# Interface mutations in a nanobody designed against dephospho-CoA kinase

The starting design was a 113-residue nanobody (VHH) with no reliably predicted position on its target, dephospho-CoA kinase from an Actinomycetota bacterium. All structures and binding changes described here were computed, not measured.

Target sequence: MILVGLTGGIGSGKSTVSRLLHERGCAIIDGDQIARDLQVPHGPAIPALAARFPDAVHDGVLDRQKLAQTVFTNPDELAALNGIMLPLINEGIMAQIADHAQGNGLVVLDMPLLAEFPRRDLSGIVVVDIDPEIAVVRLVSQRGMNEDDVRARMSKQATREKRLAIADRVITNDGSFEDLVRQVDECVVWAKGLPKAGPRAGEPVRS

Starting nanobody: QVQLQESGGGLVQPGGSLRLSCAASGTTIRYNAIGWYRQAPGKERELVASINFIDLIYYAESVEGRFTISRDNVKNTLYLQMNSLKPEDTAMYYCRDPLTDSWGQGTQVTVSS

Folding the sequences together gives this model.
């Protein structure tokens, strides 16, 4: 398995790149989807949640409002929830990594905060980057965000610099969609030449 | 180290709207239950709204239906959209990581005619 981390900043188009990679036969590991799948009726998290929060689980179905009322008003209950869910999400990520470990496939770990919370022994890191001015225009026009608020967030240039510093490959989303597609195609070719991921690949650097 | 920075406060008339932002570093909003708290003059701090990594959402009864919490996991930023503001919503608003007991500096919201 070749295991590639994928990250990018606000307005970068990382989700578009992830979709394009998936269309090109890459397996995508999505931590947000794993978290949702754990909590479905009768899902893998339900037994532990029922044991710890019996009033919030009814017939294998999580009562999300009851759970929220319980945990957000009591720090000890919040810590108990995190102690159940965070290990299960990490186990889900590691299980999907393990499912691909014996193959020759290209696997993408889609992690928005990879620079801040690194993972062990990745084959490489792809950063989706965008000119900050272009990102501002897109966020203001497409998401209705306040320009001064967006610029205040983006004045933290260290975050973009930190992402670029860890990048083995950069995909630039400053241009046309066709240019983005070309860069994704080139990224797939480049990634196939990367070393196979190590035996601890994808483990959090901080537990 | 956890660092939290609030912005978006100001002076508005009753019935007005504001949107607060909390930029986080040294922690991930995706995995932590960073929430909005407020402290009115002469009162204790109270939890206003919180969202966690499995999309559980809490609102204080006094703000339910008027305030909306959201997050941007890519920017590691928490938002509070405050609609139909009342004079009793006047307070210093803070974001806080309850697991590390880390607080931002706060942003003032003043609702008066």
């Amino acid at each position: 398995m070749i295991l590639v981390g994928l990250t990018g900043g606000i307005g970068s188009g990382k989700s578009t790149v992830s979709r394009l990679l998936h269309e090109r036969g890459c397996a995508i590991i999505d931590g947000d989807q794993i978290a949702r799948d754990l909590q479905v009726p009768h899902g893998p998290a339900i037994p532990a949640l029922a044991a710890r929060f019996p009033d919030a689980v009814h017939d294998g179905v999580l009562d999300r409002q009851k759970l929220a009322q319980t945990v957000f008003t009591n720090p000890d209950e919040l810590a108990a929830l995190n102690g159940i869910m965070l290990p299960l999400i990490n186990e889900g990520i590691m299980a999907q990594i393990a499912d691909h470990a014996q193959g020759n496939g290209l696997v993408v770990l889609d992690m928005p905060l990879l620079a801040e919370f690194p993972r062990r022994d990745l084959s490489g890191i792809v950063v989706v980057d965008i000119d900050p001015e272009i990102a501002v225009v897109r966020l203001v026009s497409q998401r209705g965000m306040n320009e001064d608020d967006v610029r205040a967030r983006m004045s933290k240039q260290a975050t973009r610099e930190k992402r670029l510093a860890i990048a083995d490959r950069v995909i630039t989303n400053d241009g046309s969609f066709e240019d983005l597609v070309r860069q994704v195609d080139e990224c797939v070719v480049w990634a196939k030449g990367l070393p196979k991921a190590g035996p601890r690949a994808g483990e959090p650097v901080r537990s | 180290q956890v660092q939290l920075q609030e912005s978006g406060g100001g002076l508005v008339q009753p019935g007005g709207s504001l949107r607060l932002s909390c930029a986080a570093s040294g922690t991930t909003i995706r995995y932590n239950a960073i929430g909005w708290y407020r402290q009115a003059p002469g009162k204790e701090r109270e939890l206003v709204a919180s969202i966690n990594f499995i999309d559980l959402i809490y609102y204080a009864e006094s703000v339910e239906g008027r305030f909306t919490i959201s997050r941007d996991n890519v920017k590691n930023t928490l938002y509070l959209q405050m609609n139909s503001l009342k004079p009793e919503d006047t307070a210093m608003y803070y974001c806080r990581d309850p697991l590390t007991d880390s607080w931002g500096q706060g942003t003032q919201v003043t609702v008066s005619s």

Each candidate was compared with its parent, the best design up to that point. Mutations always refer to the nanobody, and numbering runs sequentially along each chain, without an antibody scheme.

## The CDR loops

Candidate 1 introduced P98M and L99N into CDR3, where neither original residue had assignable contacts. It ranked better and became the parent. The nanobody now had a defined position, with Met98 against target Phe72 and Leu78, while Asn99 found no stable partner. Methionine plausibly suited this nonpolar patch, although either mutation could have contributed.

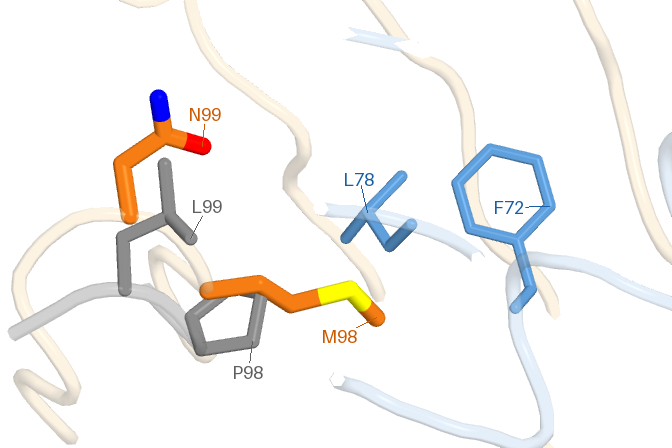
P98M and L99N beside target Phe72 and Leu78, with the old binder overlaid on the new pose (old side chains gray, new orange, target blue). Here and below, any dashes link polar atoms that lie close in one sampled model; the text counts only contacts that most of the models share.

Candidate 2 made N52S and I54T in CDR2. Asn52 had rested on target Phe72, while Ile54 contacted target Gln39, Leu81 and Met85 and made a backbone hydrogen bond with Arg64. The pair ranked far worse, and the nanobody could no longer be placed reliably. Smaller polar side chains may have left this largely hydrophobic surface poorly covered.

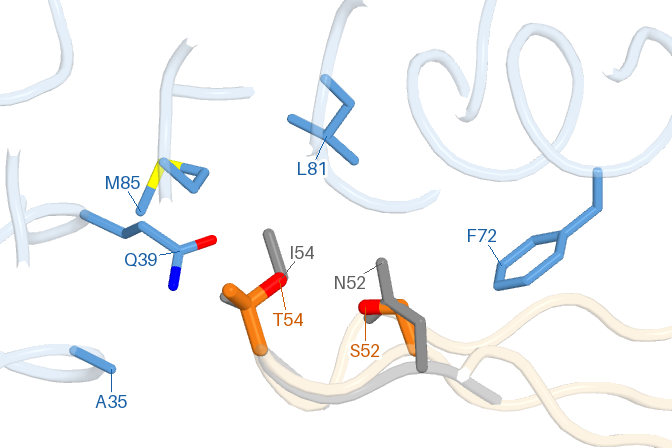
I54T and N52S with target Gln39, Phe72, Leu81 and Met85.

Candidate 3 combined Y31V in CDR1 with L56I in CDR2. Tyr31 had lain against target Pro112 and Leu113, and Leu56 among target Arg64, Leu67, Ala68 and Phe72. These mutations were expected to hurt greatly. No dependable pose remained, perhaps because valine lacked tyrosine's reach or isoleucine branched too near the backbone.

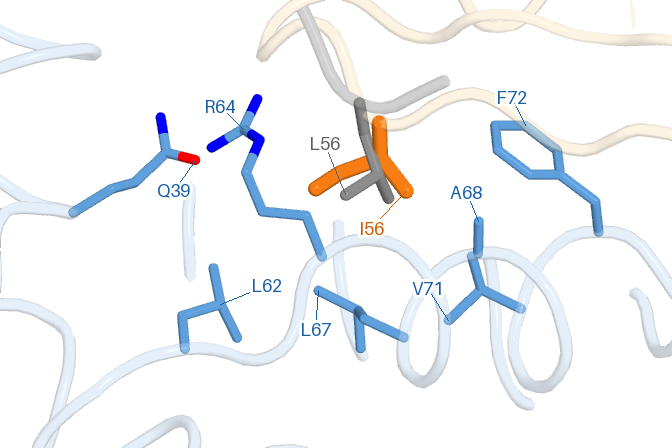
L56I among target Arg64, Leu67, Ala68 and Phe72.

Candidate 4 carried R30K in CDR1 and M98Q. Arg30 had formed a salt bridge with target Asp32, close to the similarly charged Arg36, and Met98 had covered target Phe72 and Leu78. The ranking was essentially unchanged, so the parent stayed. Lys30 kept the bridge, whereas Gln98 only grazed the patch, suggesting that close packing there was dispensable or its loss was offset.

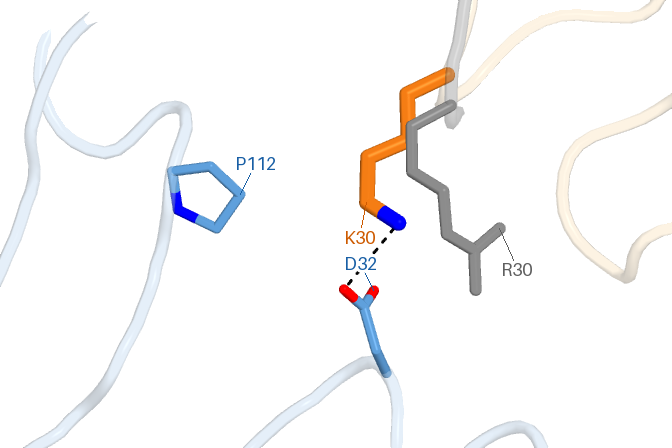
R30K with target Asp32 and Pro112.

In candidate 5, R30N replaced the same bridging arginine, and I51M altered a CDR2 residue that brushed target Phe72. It ranked worse. Met51 kept that light contact, but Asn30 had no stable partner. Binder Tyr31 and Met98 also lost their packing against target Leu113 and Leu78, respectively. Removing the positive charge that lysine had preserved was one plausible cause.

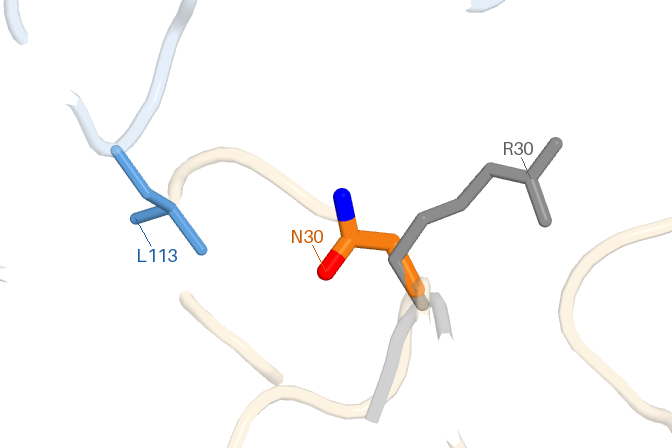
R30N and target Leu113, with the old binder overlaid on the new pose.

## CDR2 at the target helix, and the neighboring CDR1

Candidate 6 introduced L56Y and Y58N. Leu56 had sat between target Arg64 and Phe72, and Tyr58 along the same helix at Ala68, Gln69, Phe72 and Thr73. This design ranked far worse and lacked a reliable pose. Crowding at position 56, loss of the aromatic surface at 58, or both could account for this.

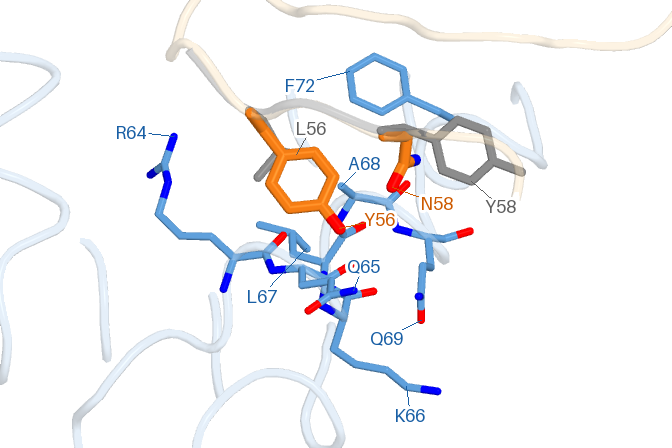
L56Y and Y58N overlaid on the parent's pose, near target Arg64, Ala68, Gln69 and Phe72.

Candidate 7 paired Y31Q with L56R, changing the contacts with the target's Pro112 loop and Phe72 helix, respectively. The combination was expected to hurt severely, and its placement became uncertain. Polar and charged side chains were probably poor substitutes at these packing sites, and Arg56 might also have repelled target Arg64.

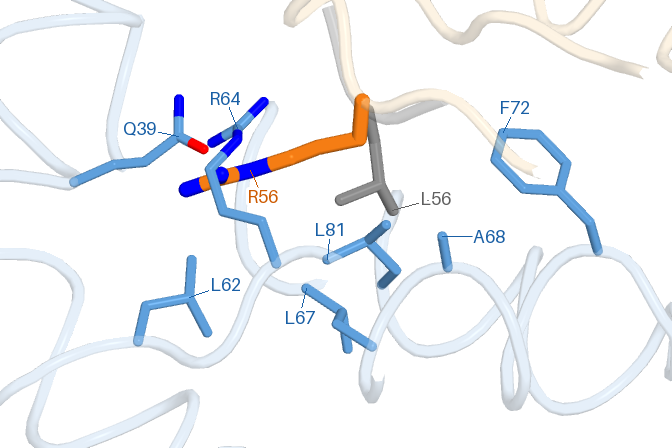
L56R overlaid on the parent's pose, near target Arg64, Leu67, Ala68 and Phe72.

Candidate 8 made T28S in CDR1 and S50D in CDR2. Thr28 had skimmed target Leu113, and Ser50 had abutted target Phe72. It ranked far below the parent, with no well-defined complex. Burying a carboxylate against a phenyl ring is costly, which made S50D the likelier cause.

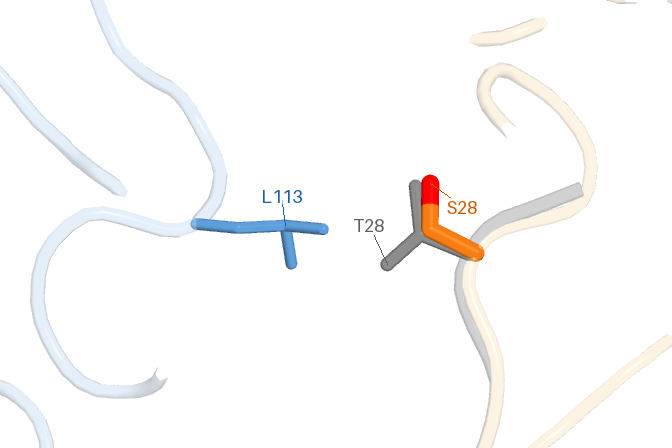
T28S overlaid on the parent's pose, beside target Leu113.

## CDR1 and the interface margins

Candidate 9 brought I29V and I34M into CDR1, where neither isoleucine had consistently touched the target. It ranked better, and both mutations were carried forward. The replacements also lacked stable target contacts, but binder Tyr31 gained a hydrogen bond to target Asp32. Altered packing beneath the loop may have repositioned the tyrosine.

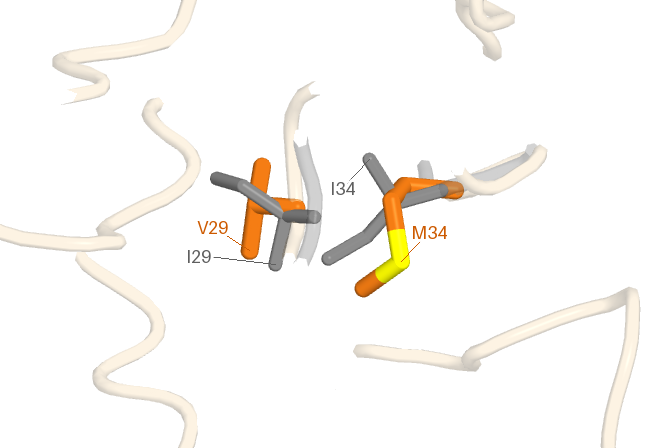
I29V and I34M, with no target residue close enough to draw.

Candidate 10 placed threonine at two positions that had touched target Phe72, through S50T and L56T. These mutations were expected to hurt substantially, and no reliable pose emerged. The added methyl group may have crowded position 50, while Thr56 offered less nonpolar surface than leucine.

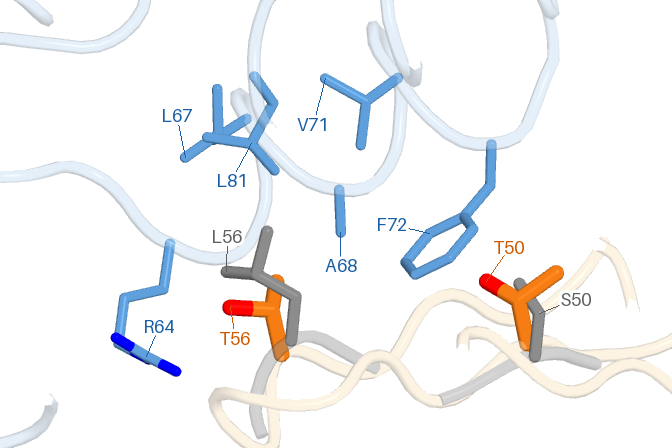
L56T and S50T overlaid on the parent's pose, near target Arg64, Leu67, Ala68 and Phe72.

Candidate 11 joined G26T, at a CDR1 site without stable target contacts, to S50D, at the serine beside target Phe72. It ranked far worse and could not be positioned with confidence. The recurrence strengthened the case against aspartate at 50, although replacing glycine could also have strained CDR1.

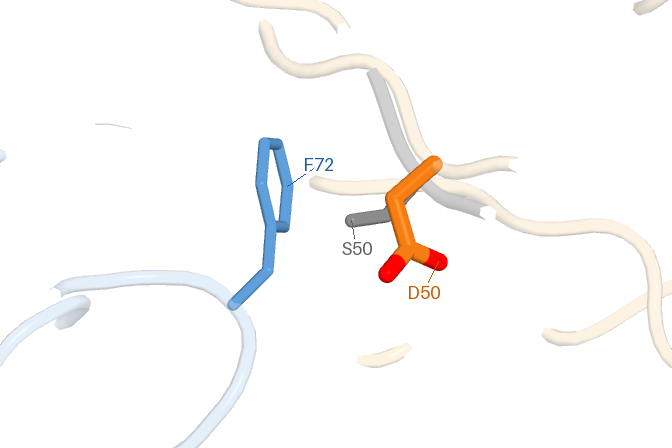
S50D beside target Phe72.

Candidate 12 comprised N32T in CDR1 and D101N in CDR3, both at residues lacking a regular target partner. The pair was expected to help, and this design became the parent. Neither new residue engaged the target consistently, but binder Asn99 gained a hydrogen bond to target Asn82, suggesting an indirect adjustment of the loops.

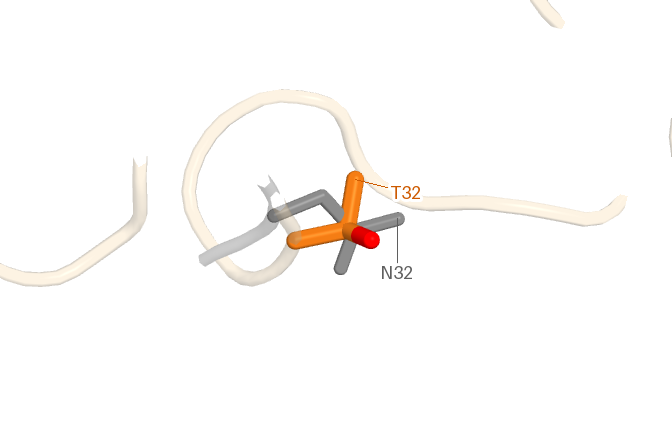
N32T, with no target residue close enough to draw.

## Side chains facing target Phe72 and Asp32

Candidate 13 made I57L and Y58L in CDR2. Ile57 had grazed target Ala68 and Phe72, and Tyr58 had stretched along that helix to Thr73. The design ranked worse. Leu57 added a light contact with target Gln65, and Leu58 retained the tyrosine's partners except Thr73. In the framework, Ala23 gained target Arg153, while Leu47 lost its packing on target Phe72. Reduced coverage of the helix probably outweighed the additions.

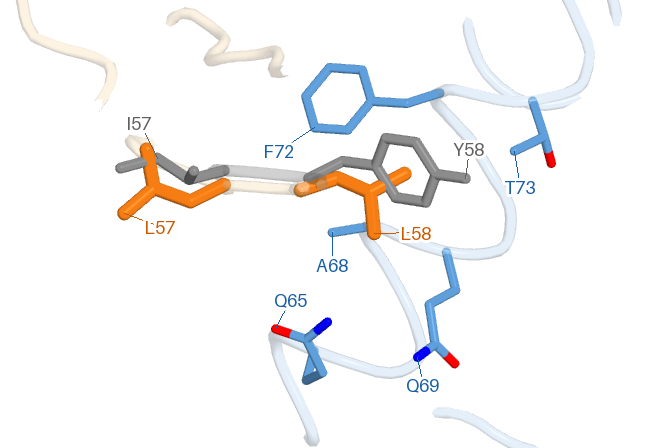
Y58L and I57L with target Gln65, Ala68, Gln69, Phe72 and Thr73.

Candidate 14 carried Y31L and N52Y. Tyr31 had hydrogen-bonded to target Asp32 and contacted Pro112 and Leu113, while Asn52 had met target Phe72. It ranked far worse, and the pose shifted. Tyr52 reached target Phe72, Leu78, Leu81 and Asn82, hydrogen-bonding to the last. However, Leu31 merely brushed target Asp32, and binder Tyr58 lost its packing on target Ala68. The local gains apparently did not compensate for losses across the interface.

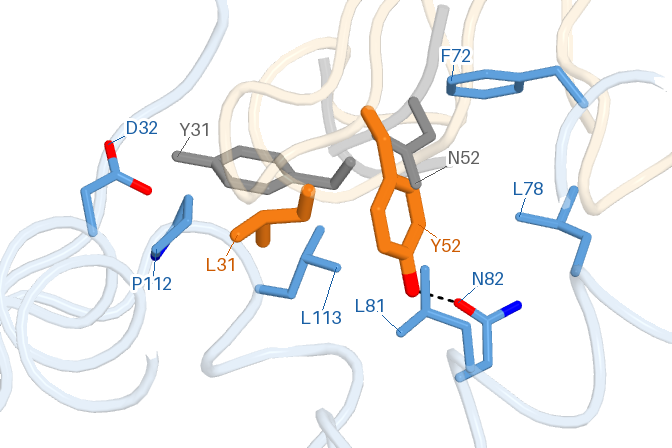
N52Y and Y31L with target Asp32, Phe72, Leu78, Leu81, Asn82, Pro112 and Leu113.

Candidate 15 changed two residues bordering target Phe72, through N52F and Y58M. The pair was expected to hurt markedly, and it left the pose unresolved. A ring may have been too bulky at 52, and flexible methionine may have replaced tyrosine's flat surface poorly.

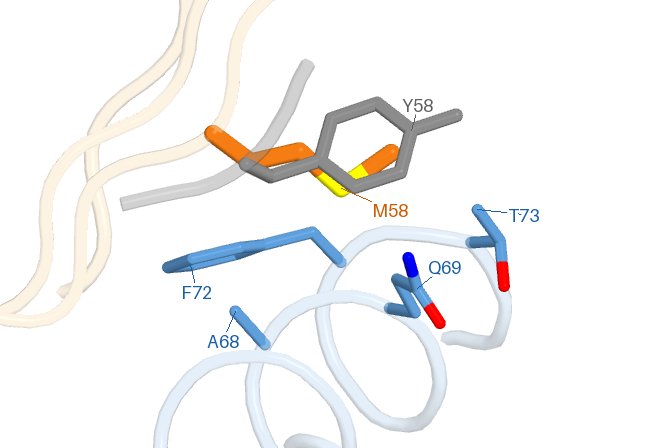
Y58M with target Ala68, Gln69, Phe72 and Thr73.

Candidate 16 combined Y31L and L56V, replacing the tyrosine bonded to target Asp32 and the leucine seated against the Phe72 helix. It ranked far below the parent and had no dependable placement. Leucine's inability to make that hydrogen bond and valine's shorter reach were both plausible causes.

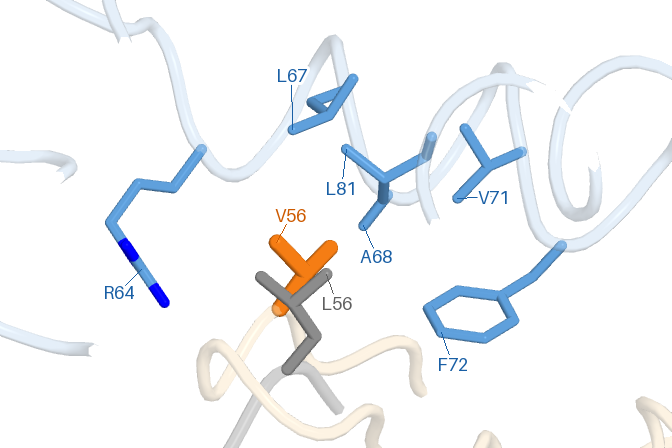
L56V among target Arg64, Leu67, Ala68 and Phe72.

## The interface as a whole

Candidate 12 was the best design overall, carrying I29V, N32T, I34M, P98M, L99N and D101N. It ranked far better than the start, and its interface was predicted with confidence.

Final nanobody: QVQLQESGGGLVQPGGSLRLSCAASGTTVRYTAMGWYRQAPGKERELVASINFIDLIYYAESVEGRFTISRDNVKNTLYLQMNSLKPEDTAMYYCRDMNTNSWGQGTQVTVSS

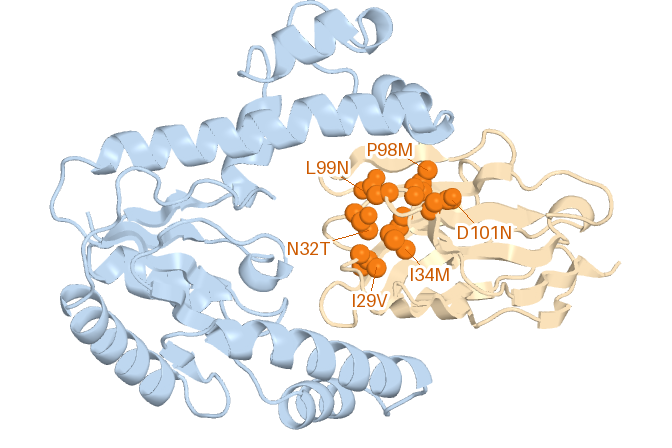
The final complex, with the target pale blue, the binder pale orange and side chains differing from the start as orange spheres.

Because all mutations came in pairs, preferences at single positions remained inferences. The predictions favored a closely fitted surface around target Phe72, formed by binder Leu47, a small uncharged Ser50, a compact Asn52, Leu56 and an aromatic Tyr58. Binder Met98 joined this group, although glutamine was tolerated alongside R30K. Nearby, hydrophobic binder Phe53 met target Leu86, and Ile54 covered target Leu81 and Met85.

Polar contacts complemented this packing, with binder Tyr31 hydrogen-bonding to target Asp32 and binder Asn99 to target Asn82. Both bonds appeared after mutations at residues without stable target contacts. A positive residue at binder position 30 seemed preferable early on, although the final Arg30 lay against target Ile10 without its earlier salt bridge. Framework Lys75 formed a salt bridge with target Asp149 but was never varied.

The predictions disfavored candidates with aspartate or threonine at binder position 50, serine or an aromatic ring at 52, threonine at 54, or any tested replacement of Tyr31, Leu56 or Tyr58. They favored preserving these contact side chains while adjusting CDR3 and the supporting residues of CDR1.